Engineer: The target is the bacterial Clp protease adapter ClpS: MPKGKPRAKPEGDVEVVTEKGTRTEKPRLWRVILHNDDYTTMEFVIEVLTSVFNKTAAEATDLMWQVHRRGACVAGVYTHEVAETKIGRVEAMAREAEFPFLATMERDE

The starting antibody Fv, numbered sequentially along each chain, is: VH: QVQLVESGGGVVQPGRSLRLSCAASGFTFSEYDMHWVRQAPGKGLEWVALIRGFPSRKYYSDSVKGRFTISRDNSKNTLYLQLKSLRPDDTAVYYCVGYDHDEDDEPVEHWGQGTLVTVSS VL: DIQMTQSPSSLSASIGDRVTITCRASRHIFRFLNWYQHKPGRAPKLLIYEISNLQAGVPSRFSGSGSGTDFTFTISSLQPEDFATYYCQQDLVQISAFGGGTKVDIK

Structure prediction before any mutation:
Amino acid sequence: MPKGKPRAKPEGDVEVVTEKGTRTEKPRLWRVILHNDDYTTMEFVIEVLTSVFNKTAAEATDLMWQVHRRGACVAGVYTHEVAETKIGRVEAMAREAEFPFLATMERDE
Amino acid sequence: QVQLVESGGGVVQPGRSLRLSCAASGFTFSEYDMHWVRQAPGKGLEWVALIRGFPSRKYYSDSVKGRFTISRDNSKNTLYLQLKSLRPDDTAVYYCVGYDHDEDDEPVEHWGQGTLVTVSS
Amino acid sequence: DIQMTQSPSSLSASIGDRVTITCRASRHIFRFLNWYQHKPGRAPKLLIYEISNLQAGVPSRFSGSGSGTDFTFTISSLQPEDFATYYCQQDLVQISAFGGGTKVDIK
């Protein structure tokens, strides 16, 4: 499975941290994954991609077809806190629309 | 220069219908999510309805669901709100609101100046 | 529906005072909490998005904090032009809601 593309600018905080008094740039990034199911409409998947992940209409359509054909897509790559927040929003939207649509996160290595 | 201009407000009797329009300029209308927000006299802000830019899904507050219809015509850069079965408590200033994110993912929000709807016998 | 409870409903303060307004959501709304200013005869204006981020052009005397269900809006040193009604708003879900508003009167 191909890795998700890194963004030119990560969404959310990128922190310069010190390790034993030394600053290093080691942002821990997480990819958010949207999963296919038999009940969530293609239109709703596009809506999530545009409204939560700020995709253009063209990008969201391409990613929706990846979800449909491959079973999942990488919606974006973020810091841990931002990824959790976006997943929380997807869960809330899916509950409001009564879809079983699932978002998860994993380390982007 | 960004503009949102509402029109179509006026005085109507209860049970009647009215259609509000919002003419947009200065931004790519088709990319924006569009909302209606209202304020009754002496009351606070109330969110009314949303139509997405893409896909054009529609959402309504419980107070107007079944009576109001939001729509858009991207070829005319115009947002609409069809108000049916009007009640006195629908009396309010109605604002057109556009929402999107810029290339840095910061929110971009534009408001019209509002149009007054008065529902009275 | 997600309900937003805002307090106080009104307050009076002197120029230079610190003003604090609170907002409580009926359930956890993550960071999806915004603050608006509304002056008579004008359209509402977004001041703060996602709890604490100031919109461009908003003076630094305005700030927001909080998390989950409990949120605070602060004006550090009240100015004459800050006479307005302030609203919190949740936009976690597509069906949004505003708080009841806080009218700030300058003594």

Analyst: All structures and binding effects here are computed, not measured.

Engineer: Round one makes heavy-chain mutations H:Y59T and H:D105T, plus light-chain L:F32W. H:Y59 hydrogen-bonds to the target's E47, H:D105 pairs with its R7, and L:F32 rests on its T85 and R89. What do you expect?

Analyst: Probably much weaker binding, with no reliable pose. Threonine may be too short to reach E47 and cannot form a salt bridge, but the three effects are inseparable.

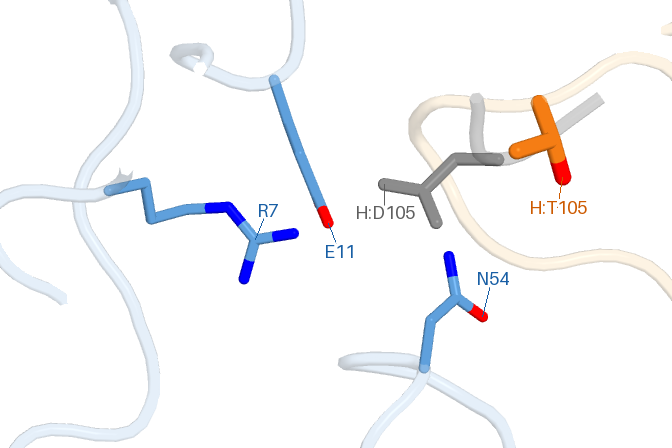
H:D105T overlaid on the earlier pose near R7, E11 and N54, with the old side chain gray, the new orange and target residues blue. Throughout, dashed lines are the polar contacts of just the one model drawn; a bond that most other predictions lack is treated as absent in the text.

Engineer: Next come H:D104S, H:D105P and L:F30Q. On the target, H:D104 grazes K9, H:D105 pairs with R7, and L:F30 lies against G88. Where does this variant stand?

Analyst: About level in the prediction, so the start remains the running best. The pose shifts, H:S104 and H:P105 brush K5, and L:Q30 hydrogen-bonds to G88's backbone. The R7 salt bridge seems dispensable, or its loss is offset.

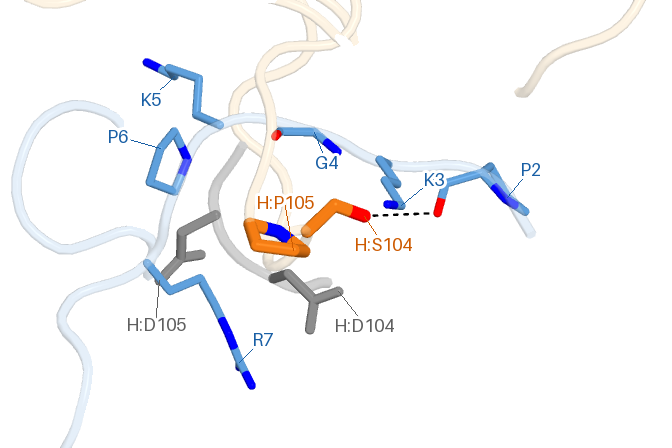
H:D105P and H:D104S near target residues P2 to R7, with the old binder overlaid on the new pose.

Engineer: Is the binder improved by H:Y59W and H:D104E, replacing the tyrosine bonded to E47 and the aspartate grazing K9?

Analyst: It appears not; predicted binding worsens sharply, and the pose is uncertain. Tryptophan is bulkier and lacks the hydroxyl, so tyrosine's fit against E47 may matter, although neither H:Y59 mutation comes alone.

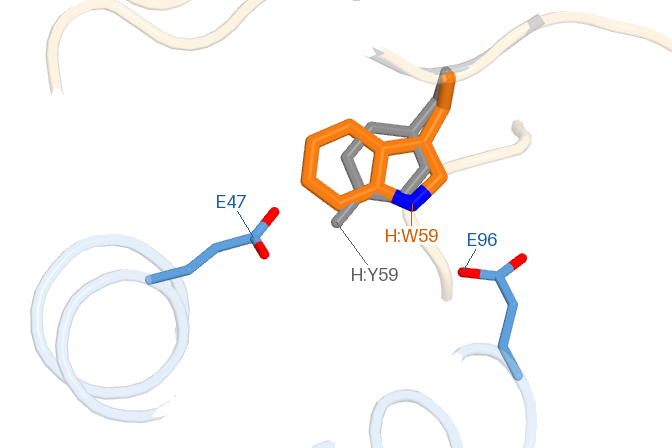
H:Y59W overlaid on the earlier pose near target E47 and E96.

Engineer: H:F54 contacts I46, A57 and, through a backbone hydrogen bond, T50. H:H101 skims N54, and L:F30 covers G88. Would H:F54G, H:H101Y and L:F30Y loosen the grip?

Analyst: Yes, the modelled grip loosens greatly, leaving no dependable pose. Glycine removes the ring covering a hydrophobic patch, which is one plausible cause.

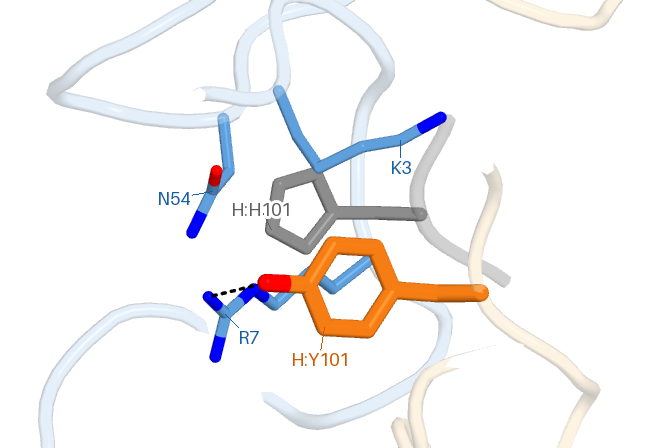
H:H101Y with target K3, R7 and N54.

Engineer: How would binding shift with H:R52F and H:R57T? Both arginines form salt bridges with E47; H:R52 also bonds to T50, and H:R57 pairs with E43.

Analyst: It is predicted to weaken severely, with no trustworthy placement. Removing two positive charges probably leaves this acidic helix face poorly matched.

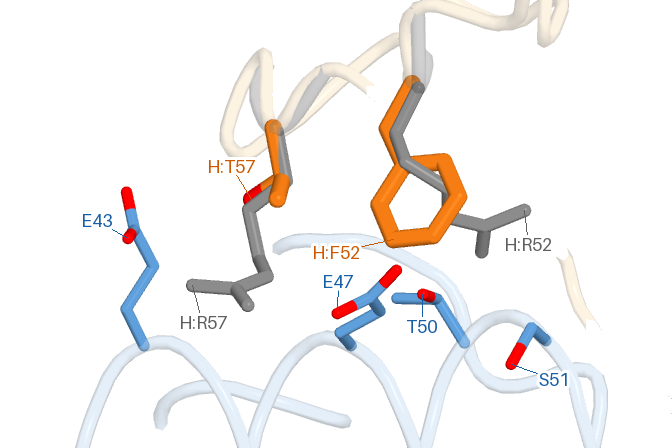
H:R52F and H:R57T overlaid on the earlier pose near target E43, E47, T50 and S51.

Engineer: What do you expect from L:F32Y, L:L92G and L:V93N? The old residues touch T85 and R89, R89 and A92, and A92 and E96, respectively.

Analyst: A large predicted loss, and the new contacts cannot be assigned. Trading three nonpolar side chains for glycine and more polar ones may undermine packing along this second helix.

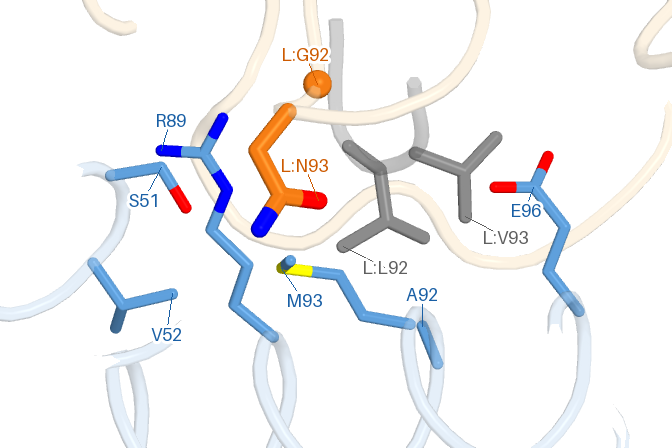
L:V93N and L:L92G overlaid on the earlier pose near target R89, A92, M93 and E96.

Engineer: Where does H:H101Y with L:F32L stand? The histidine skims N54, and the phenylalanine leans on T85 and R89.

Analyst: Far behind the running best as modelled, without a settled pose. H:H101Y now features in two steep losses, so tyrosine may fit poorly near N54, though it is never isolated.

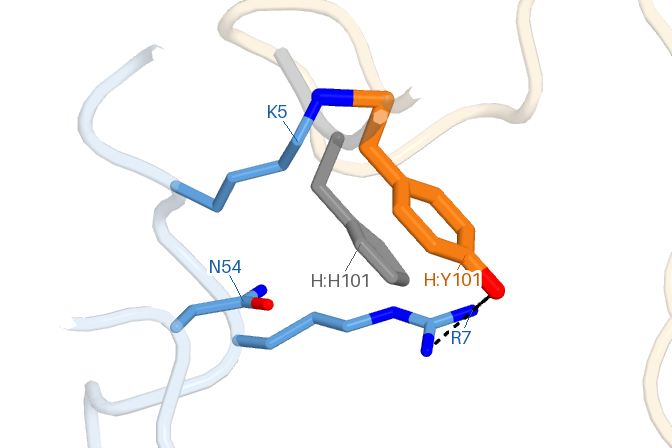
H:H101Y with target K5, R7 and N54.

Engineer: Is the binder improved by L:F30Y and L:V93S? L:F30 sits on G88, and L:V93 against A92 and E96.

Analyst: It appears so in the prediction, and this becomes the running best. L:Y30 stays on G88, while L:S93 hydrogen-bonds to E96, whose carboxylate may prefer a hydroxyl to valine. The pose shifts, giving L:R31 a salt bridge to E81 but costing L:Q94 its bond to E47. Neither mutation earns sole credit.

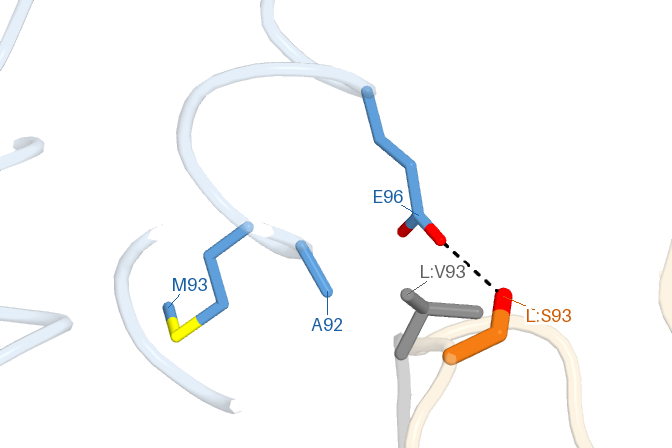
L:V93S with target A92, M93 and E96.

Engineer: Would H:D104S and H:D105K loosen that design's grip? H:D104 now has no stable partner, and H:D105 hydrogen-bonds to N54.

Analyst: Yes, the computed grip loosens drastically, and no clear pose emerges. H:D104S was tolerated alongside proline at H:105, which points toward the lysine, perhaps repelled by the target's basic N-terminal stretch.

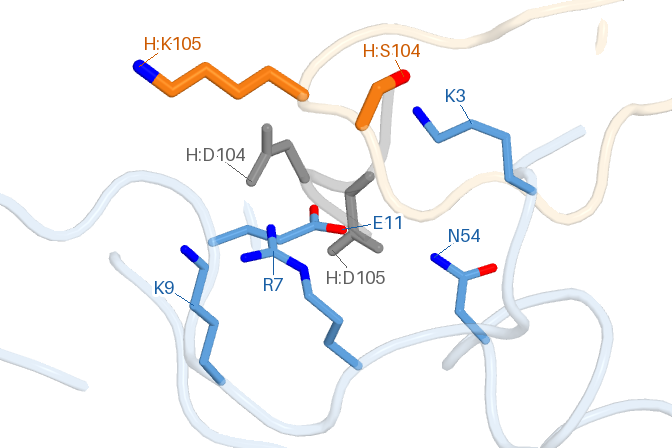
H:D105K and H:D104S overlaid on the earlier pose near target K3, R7, K9 and N54.

Engineer: How would binding shift with L:F32L and L:L92F? L:F32 touches T85 and R89; L:L92 touches A92 and makes a backbone hydrogen bond to R89.

Analyst: It is predicted to strengthen, so both carry forward. L:L32 keeps the same partners, L:F92 spreads across G88, R89 and A92, and L:Y30 reaches E84. Several hydrogen bonds to R89 and E96 disappear, including that of L:S93. Broader packing may outweigh them, with the smaller leucine possibly making room for the new ring.

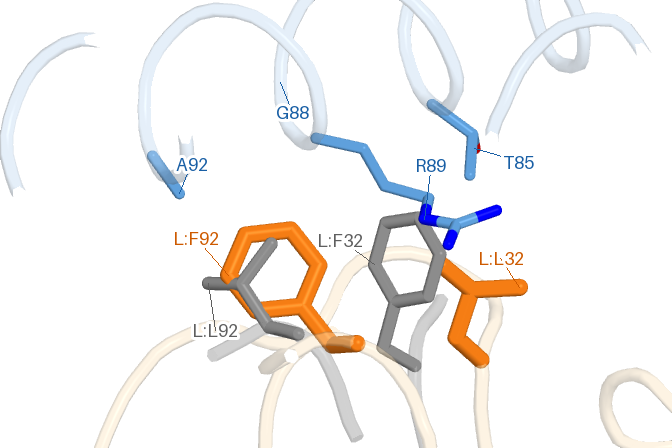
L:L92F and L:F32L with target T85, G88, R89 and A92.

Engineer: What do you expect from L:Q94R and L:I95L? L:Q94 rests on M93, and L:I95 just reaches E96.

Analyst: Much weaker predicted binding. L:R94 lands near R89, suggesting charge repulsion, and L:L95 finds no lasting contact. In the shifted pose, H:P55 also leaves E43 and I46.

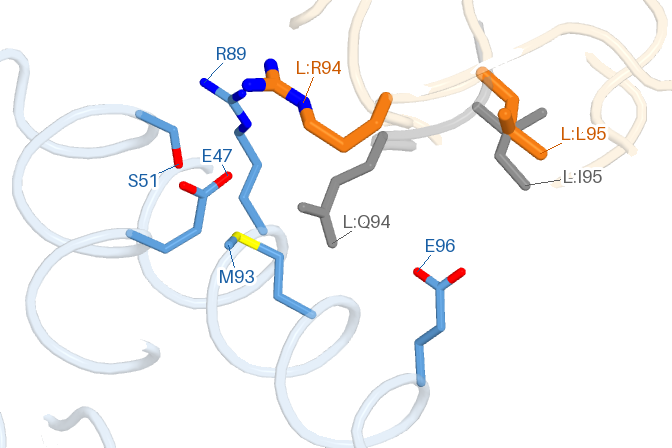
L:Q94R and L:I95L with target E47, R89, M93 and E96.

Engineer: Where does H:P55G with L:L32F stand? The proline nestles against E43, I46 and E47, and the leucine against T85 and R89.

Analyst: Far behind the running best by prediction, with its placement unresolved. Glycine may sacrifice both packing and loop rigidity, while the restored phenylalanine could crowd L:F92.

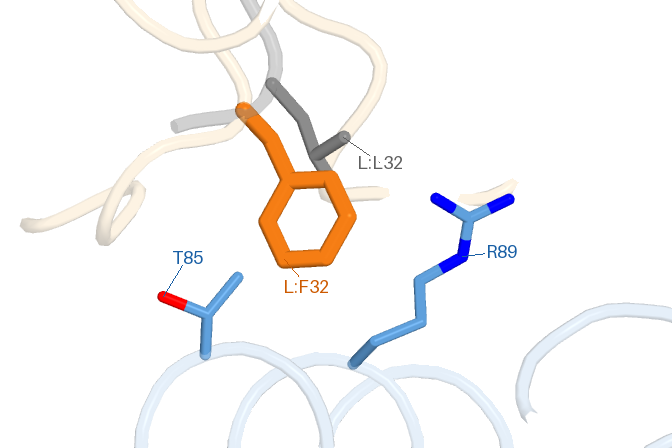
L:L32F with target T85 and R89.

Engineer: Is the binder improved by H:D100S, L:R31I and L:Q94N? H:D100 has no consistent contact, L:R31 pairs with E81, and L:Q94 touches M93.

Analyst: It appears so; predicted binding improves, and all three join the running best. L:I31 lies against E81 and T85, L:N94 brushes E47, R89 and M93, and H:S100 remains unengaged. As the pose moves, L:F92 gains a backbone hydrogen bond to R89 and H:D105 loses its bond to N54. Isoleucine's packing may compensate for the salt bridge, but the contacts single out no cause.

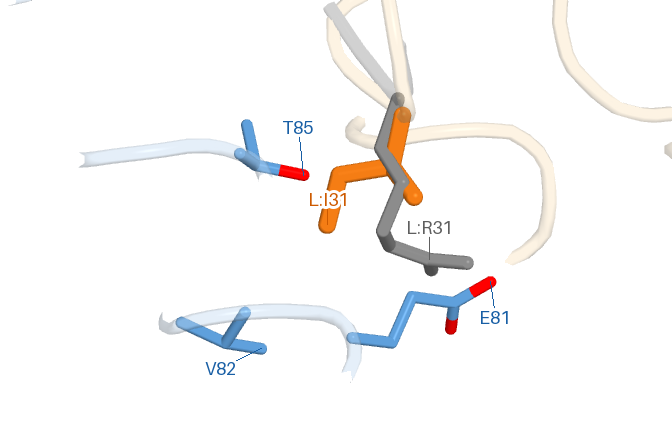
L:R31I with target E81, V82 and T85.

Engineer: Would H:P55T and L:I31N loosen the grip? H:P55 contacts E43, I46 and E47, and L:I31 contacts E81 and T85.

Analyst: Yes, by a wide predicted margin, with no convincing pose. Both make a packing residue more polar, and this second loss involving H:P55 suggests its rigid ring matters.

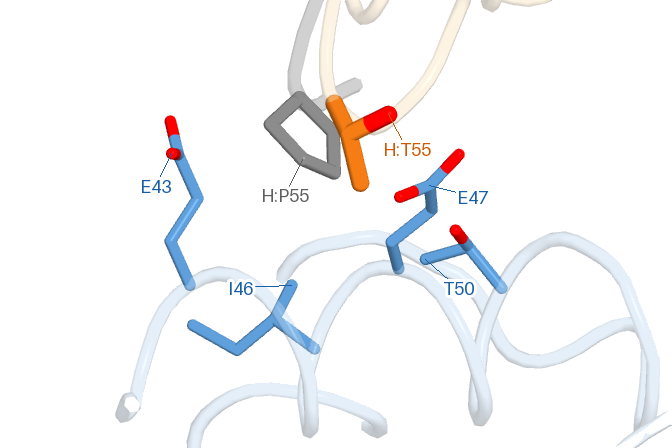
H:P55T overlaid on the earlier pose near target E43, I46, E47 and T50.

Engineer: How would binding shift with L:F92Y and L:N94T? L:F92 covers G88, R89 and A92, while L:N94 lightly meets E47, R89 and M93.

Analyst: It is expected to stay about the same, so neither is kept. In a shifted pose, L:Y92 retains the packing and hydrogen-bonds to R95 but loses the backbone bond to R89; L:T94 grazes M93 and E96. The ring seems to matter more than the hydroxyl.

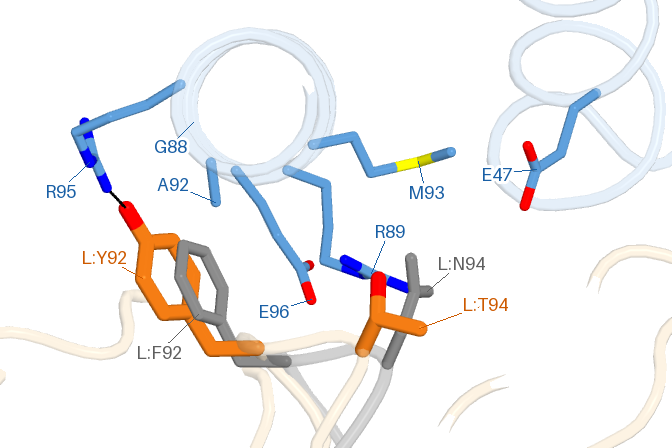
L:F92Y and L:N94T with target G88, R89, A92, M93, R95 and E96.

Engineer: Which design is best overall?

Analyst: The one carrying H:D100S, L:F30Y, L:R31I, L:F32L, L:L92F, L:V93S and L:Q94N, predicted to bind far better than the start through a confidently modelled interface: VH: QVQLVESGGGVVQPGRSLRLSCAASGFTFSEYDMHWVRQAPGKGLEWVALIRGFPSRKYYSDSVKGRFTISRDNSKNTLYLQLKSLRPDDTAVYYCVGYSHDEDDEPVEHWGQGTLVTVSS VL: DIQMTQSPSSLSASIGDRVTITCRASRHIYILLNWYQHKPGRAPKLLIYEISNLQAGVPSRFSGSGSGTDFTFTISSLQPEDFATYYCQQDFSNISAFGGGTKVDIK

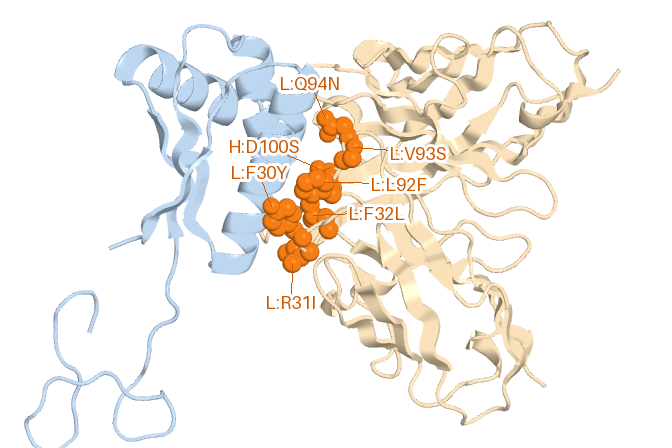
The final complex, with the target pale blue, the binder pale orange and side chains that differ from the start as orange spheres.

Engineer: What does this target want from a binder?

Analyst: On the helix around E47, the predictions favor positive charges at H:R52 and H:R57, the hydroxyl of H:Y59, and the rings of H:F54 and H:P55 over I46, with H:H101 bonding to nearby N54. Along the helix from E81 to A92, they favor broad packing: aromatics at L:30 and L:92, and aliphatic side chains at L:31 and L:32, with leucine at L:32 favored only alongside the ring at L:92.

They disfavor glycine at packing positions, tyrosine at H:101, and positive charge at L:94 or H:105. Because the mutations all come in groups, each single-position preference remains an inference.